Client: An arginine stands out on one helix of my target, a ferredoxin from Pseudomonadota, with four residues of my minibinder gathered around it.

The target sequence is: MAPFDPKMQECIENCLACYRVCLSTAMTHCLEAGGEHTKPPHFRLMMACAEICRDAAHFMLLGTPHHKHLCGECAEICAECADDCERIGDMGDCVDACRRCAESCRQMAA

The starting binder is: GNSDEEELRAILRDLLELKKQNKVETEELIGLFEEKAREGPSDSDARILVELHKTAGVERAAIARKREVLAS

Backbone model:
Amino acid sequence: MAPFDPKMQECIENCLACYRVCLSTAMTHCLEAGGEHTKPPHFRLMMACAEICRDAAHFMLLGTPHHKHLCGECAEICAECADDCERIGDMGDCVDACRRCAESCRQMAA
Amino acid sequence: GNSDEEELRAILRDLLELKKQNKVETEELIGLFEEKAREGPSDSDARILVELHKTAGVERAAIARKREVLAS
């Protein structure tokens, strides 16, 4: 397989990092904290964000030309997840990872 | 509340069942990229493998955590 374009390489890495952070934050911090952190709409959004980040990274790794559509949706969901996590608080790493991922996904989708 | 907890537990059960049905796993991608690296190593492939190994570790921990919560 040919090396990935540097922009795509960065997007893959950001998506995998965001996937890891969203998944880890939900399964450890959120489940332990309870309250707002375990409200179903928030928890579903975190899981949806994790899933779309995984899929976007995997599509890019597999070399499918359809990654741009998936990256577009990933950017939108990551931005929403970041705003929701910021509203609740105590999830700064997740907010940062989601916003970084959303930015690189927007560039990839353009 | 109690209905939120029941719904949360249902979400966790659904996530575990969904992962059992998903045949494309991070570990399968690790295998693919390890084979690629044996054919022609590159710094890009090495970085991707590091990220995939980290990701597989978090996935395994998340599965264990879901099972732990549902068992309680």

Consultant: That is target R20, on a mostly helical surface met by two binder helices. All structures and binding changes here are computed, not measured. Each step compares one swap with the template, the best design so far.

Client: Is it true that V58T would leave binding unaffected?

Consultant: No, predicted binding drops sharply. V58, on the binder's second helix, rests against target R20 and L23. Threonine has a similar shape but replaces a methyl with a hydroxyl, which may be costly to bury there. The variant has no reliable pose to confirm that.

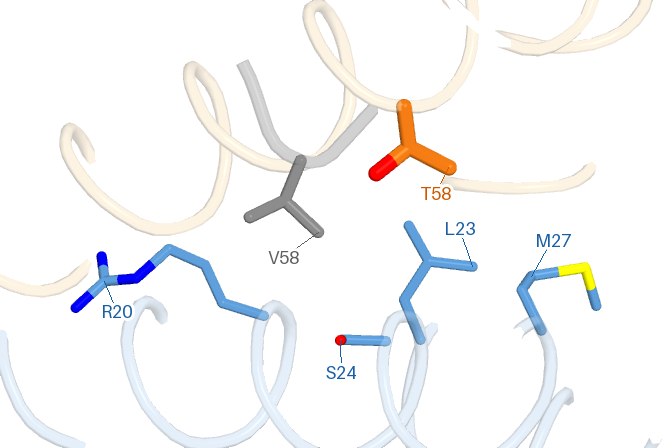
V58T overlaid on the template's pose, with the old side chain gray, the new one orange, and target R20, L23, S24 and M27 blue. Throughout, dashed lines are the polar contacts of just the one model drawn; the discussion ignores those that don't recur across predictions.

Client: Should V58Q bind worse than the template?

Consultant: Yes, it is predicted to be far worse, and its placement is uncertain. Glutamine's amide may be a poor substitute for valine's hydrocarbon against target R20 and L23. Valine stays.

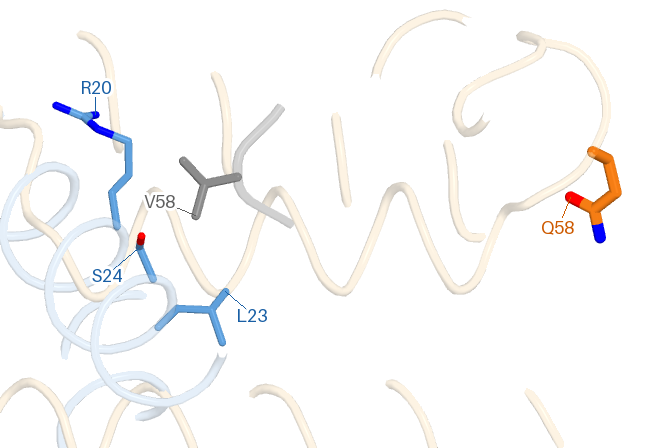
V58Q overlaid on the template's pose beside target R20, L23 and S24.

Client: Would ordering T55D give me a better binder?

Consultant: No, a much worse one is expected. T55, on the second helix, touches target Y19 and R20 and hydrogen-bonds to that arginine. Aspartate might seem a natural partner, but no dependable pose emerges. Perhaps this snug spot needs threonine's methyl and neutral hydroxyl more than a charge.

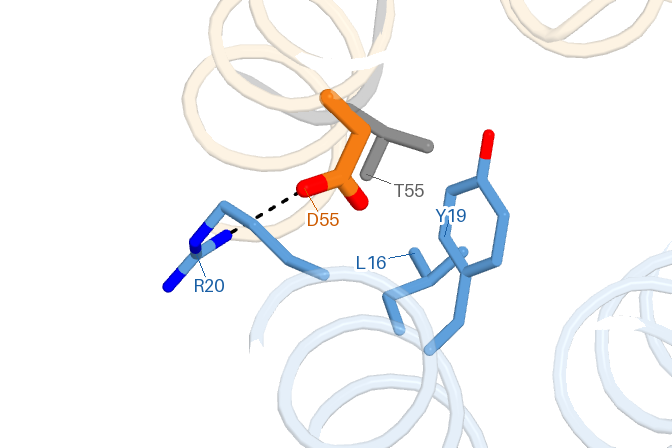
T55D with target L16, Y19 and R20.

Client: Is E59W likely to hurt the interaction?

Consultant: Yes, badly, according to the prediction. E59, on the second helix, lies against target Y19 and hydrogen-bonds to it. The variant cannot be placed confidently, but tryptophan removes the carboxylate and adds considerable bulk, and either could matter.

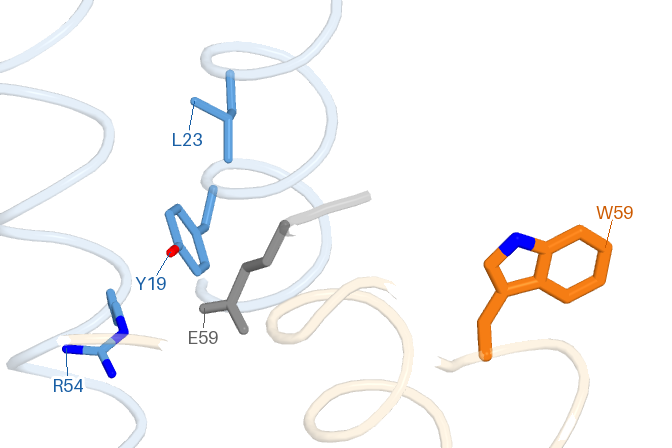
E59W overlaid on the template's pose near target Y19, L23 and R54.

Client: Does S44A tend to improve or spoil binding?

Consultant: It tends to spoil predicted binding. S44, early in the second helix, hydrogen-bonds to target Q9, whereas alanine only grazes that residue. The missing hydroxyl probably accounts for the loss.

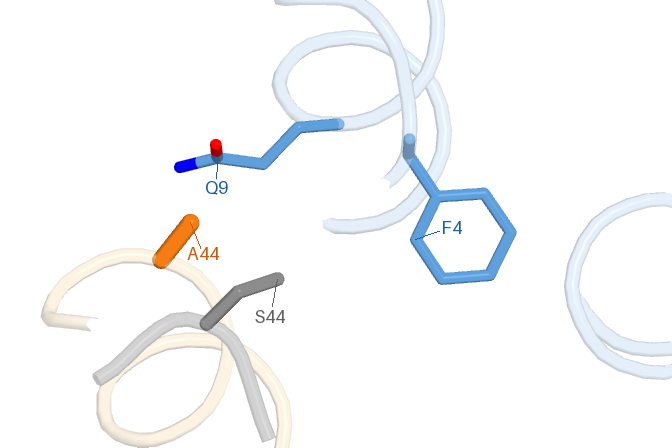
S44A with target F4 and Q9.

Client: Would K36F leave binding unaffected?

Consultant: No, computed binding falls steeply. K36, on the first helix, lies along target M1 and hydrogen-bonds to its backbone. Phenylalanine cannot donate that bond and its rigid ring may fit poorly, though there is no trustworthy pose to check.

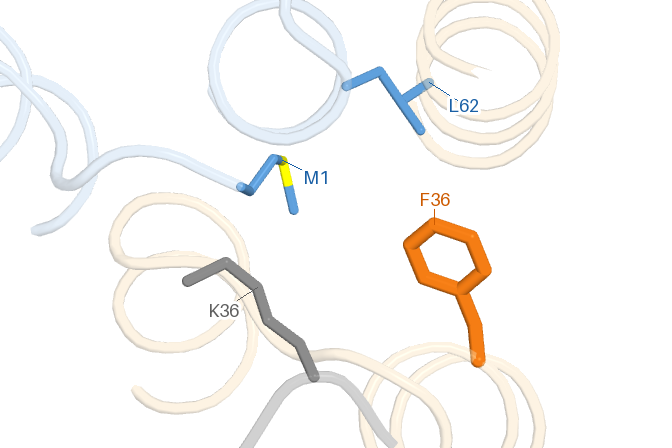
K36F overlaid on the template's pose near target M1 and L62.

Client: In deciding what to keep, should I expect K19L to bind worse than the template?

Consultant: No, it is predicted to bind far better. K19, on the first helix, holds a positive charge near target R54, which is also positive. Leucine instead settles against target L23, so the swap plausibly trades repulsion for hydrophobic packing.

Elsewhere, binder N22 gains a hydrogen bond to target Y19, and binder I11 and L12 pick up target P40 and L31, respectively. Binder L8 loses target L31, and binder F33 loses target M1. The K19L variant becomes the template.

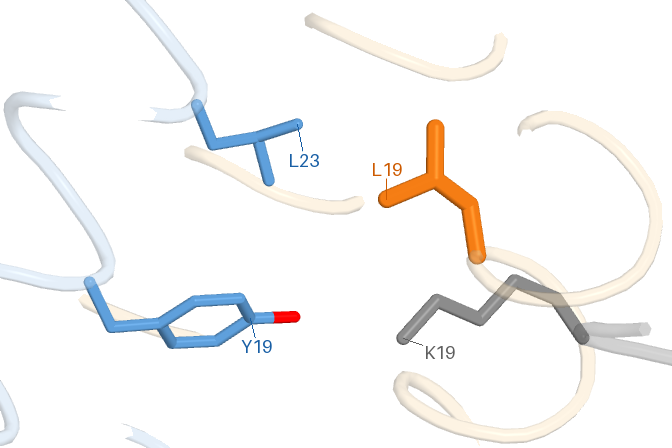
K19L with target Y19 and L23, the old binder overlaid on the new pose.

Client: Would adding E59D give me a better binder than I now have?

Consultant: No, the prediction is much worse, with no convincing pose. Aspartate keeps the charge but is one carbon shorter, so it may fail to reach target Y19. Together with E59W, this step suggests that the hydrogen bond and packing need both the right group and the right length.

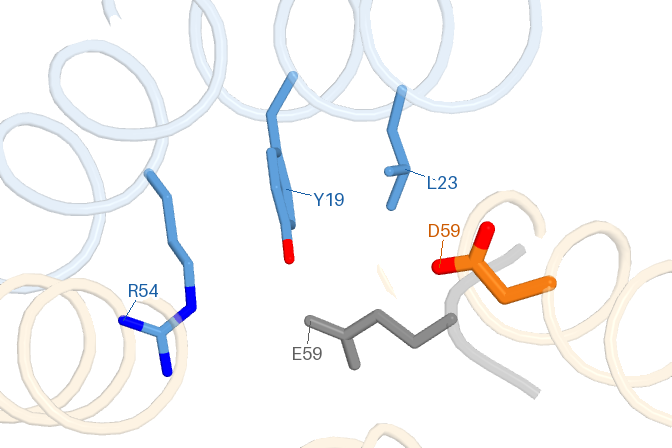
E59D overlaid on the template's pose near target Y19, L23 and R54.

Client: Is R47Y likely to hurt?

Consultant: Yes, a large loss is predicted. R47, on the second helix, forms a salt bridge with target E13. The variant's contacts are uncertain, but neutral tyrosine cannot supply that charge pairing, which is a likely cause.

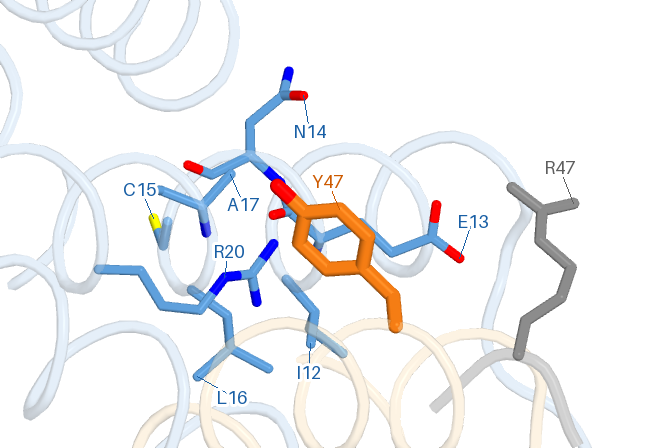
R47Y overlaid on the template's pose, with target residues including I12, E13, L16 and R20.

Client: Does E51R improve binding or spoil it?

Consultant: It spoils modelled binding severely. Binder E51, on the second helix, touches target E13 and holds target R20 through a salt bridge and a backbone hydrogen bond. Reversing the charge presumably turns attraction to R20 into repulsion, and no reliable arrangement is found.

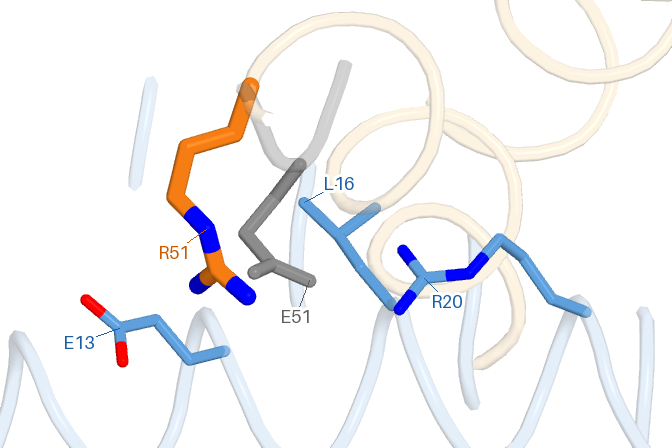
Binder E51R overlaid on the template's pose near target E13, L16 and R20.

Client: Is it true that K66I would make no difference?

Consultant: No, predicted binding rises. Both side chains, late in the second helix, lean on target M27, while binder L12 loses its contact with M27 after the swap. The contacts alone don't explain the gain, though an uncharged, hydrophobic side chain may suit methionine better. K66I joins K19L in the template.

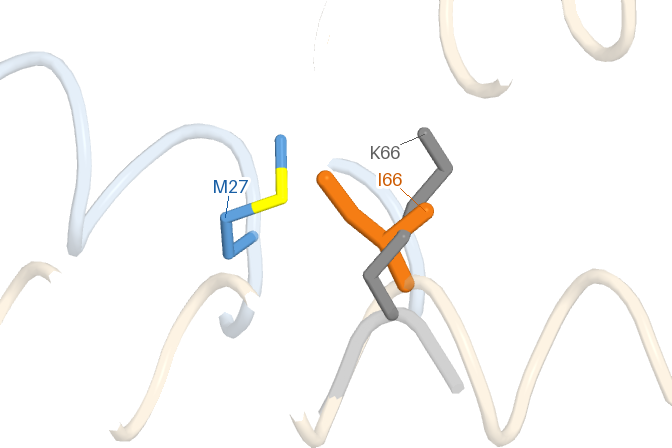
K66I with target M27.

Client: Should I48V bind worse than this template?

Consultant: No, it is predicted to be about the same. I48, on the second helix, touches target F4, Q9 and L61. The smaller valine keeps only L61, while binder R47 gains contact with target Q9. Some packing here seems dispensable, but the template keeps isoleucine.

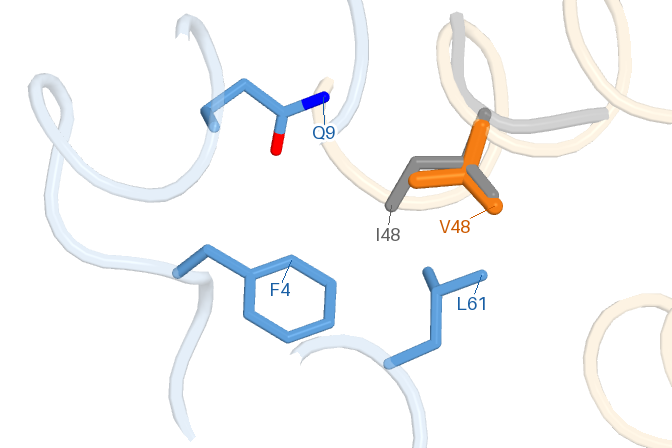
I48V with target F4, Q9 and L61.

Client: Would ordering V58K give me a better binder?

Consultant: No, an equivalent one is expected, so valine stays. Lysine keeps the contact with target R20, despite their like charges, and gives up L23. Valine is therefore not essential. Lysine's long hydrocarbon stem may offer packing that threonine and glutamine do not, but those swaps belong to the starting design, and the current template may simply be more forgiving.

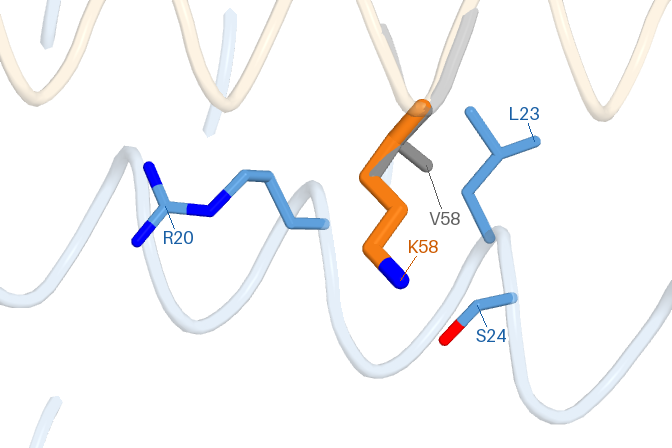
V58K with target R20, L23 and S24.

Client: Is D45N likely to hurt the interaction?

Consultant: No, the computed interaction stays about the same. Neither aspartate nor asparagine at this second-helix position makes a lasting contact with the target, which probably explains why the charge matters little. The template is unchanged.

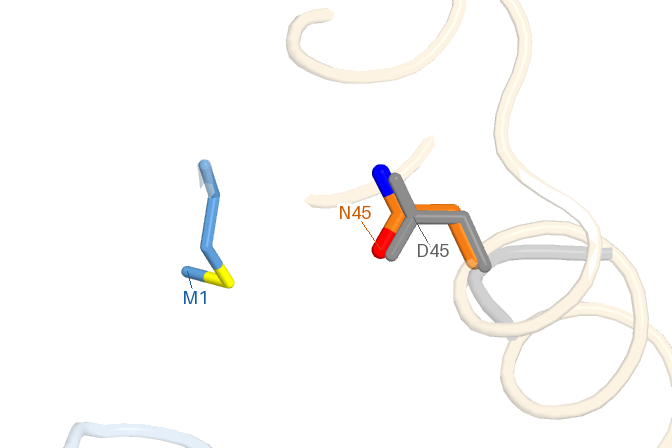
D45N with target M1.

Client: Does I48F tend to improve or spoil binding?

Consultant: It seems to do neither in the predictions. Phenylalanine keeps target F4, Q9 and L61 and also reaches I12. Taken with valine, it suggests that this position accepts hydrophobic side chains of several sizes, and that extra contact need not help. Isoleucine stays.

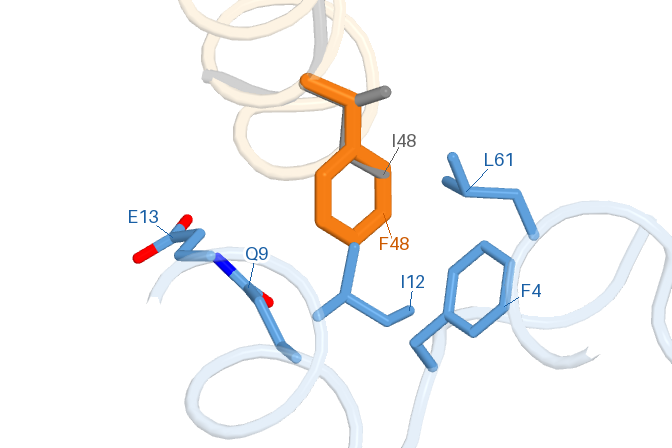
I48F with target F4, Q9, I12, E13 and L61.

Client: Would S44Q leave binding unaffected?

Consultant: Yes, predicted binding is essentially unaffected, and serine stays. In this template, S44 touches target P3 and hydrogen-bonds to Q9. Glutamine preserves both contacts and adds packing against target F4 and Q9. Set beside the alanine step, this suggests that the hydrogen bond matters more than size.

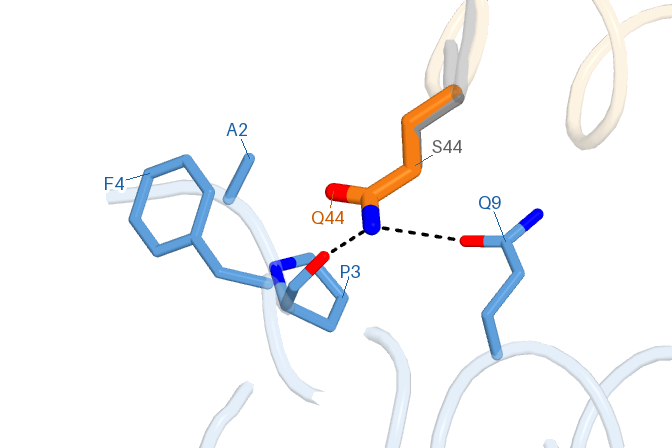
S44Q with target A2, P3, F4 and Q9.

Client: Which design comes out best overall?

Consultant: The one carrying K19L and K66I. It is predicted to bind far better than the start, with a confidently modelled interface.

Its sequence is: GNSDEEELRAILRDLLELLKQNKVETEELIGLFEEKAREGPSDSDARILVELHKTAGVERAAIARIREVLAS

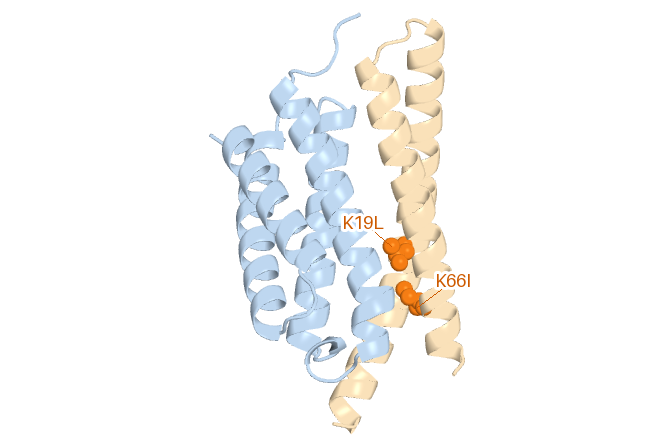
The whole final complex, with the target pale blue, the binder pale orange, and the changed binder side chains L19 and I66 as orange spheres.

Client: So what does this target want from a binder?

Consultant: The predictions favor hydrophobic side chains at binder positions 19 and 66, facing target L23 and M27. They also favor keeping specific polar partners along the second helix: a hydrogen-bonding residue at 44 for target Q9, arginine at 47 for target E13, glutamate at 51 and threonine at 55 for target R20, and glutamate at 59 for target Y19.

On the first helix, binder L8, I11 and L12 cover target F43, while binder D4, E7 and E25 pair with target K39, R44 and R54, respectively, though no step tests these. There is latitude in hydrophobic size at binder position 48, and position 45 can lose its charge.

The predictions argue against a positive charge at binder position 19 or 51, tyrosine at 47, aspartate at 55, and a shorter or much bulkier residue at 59. On the evidence of the starting design, they also disfavor phenylalanine at 36, alanine at 44, and threonine or glutamine at 58, where valine remains the safest choice.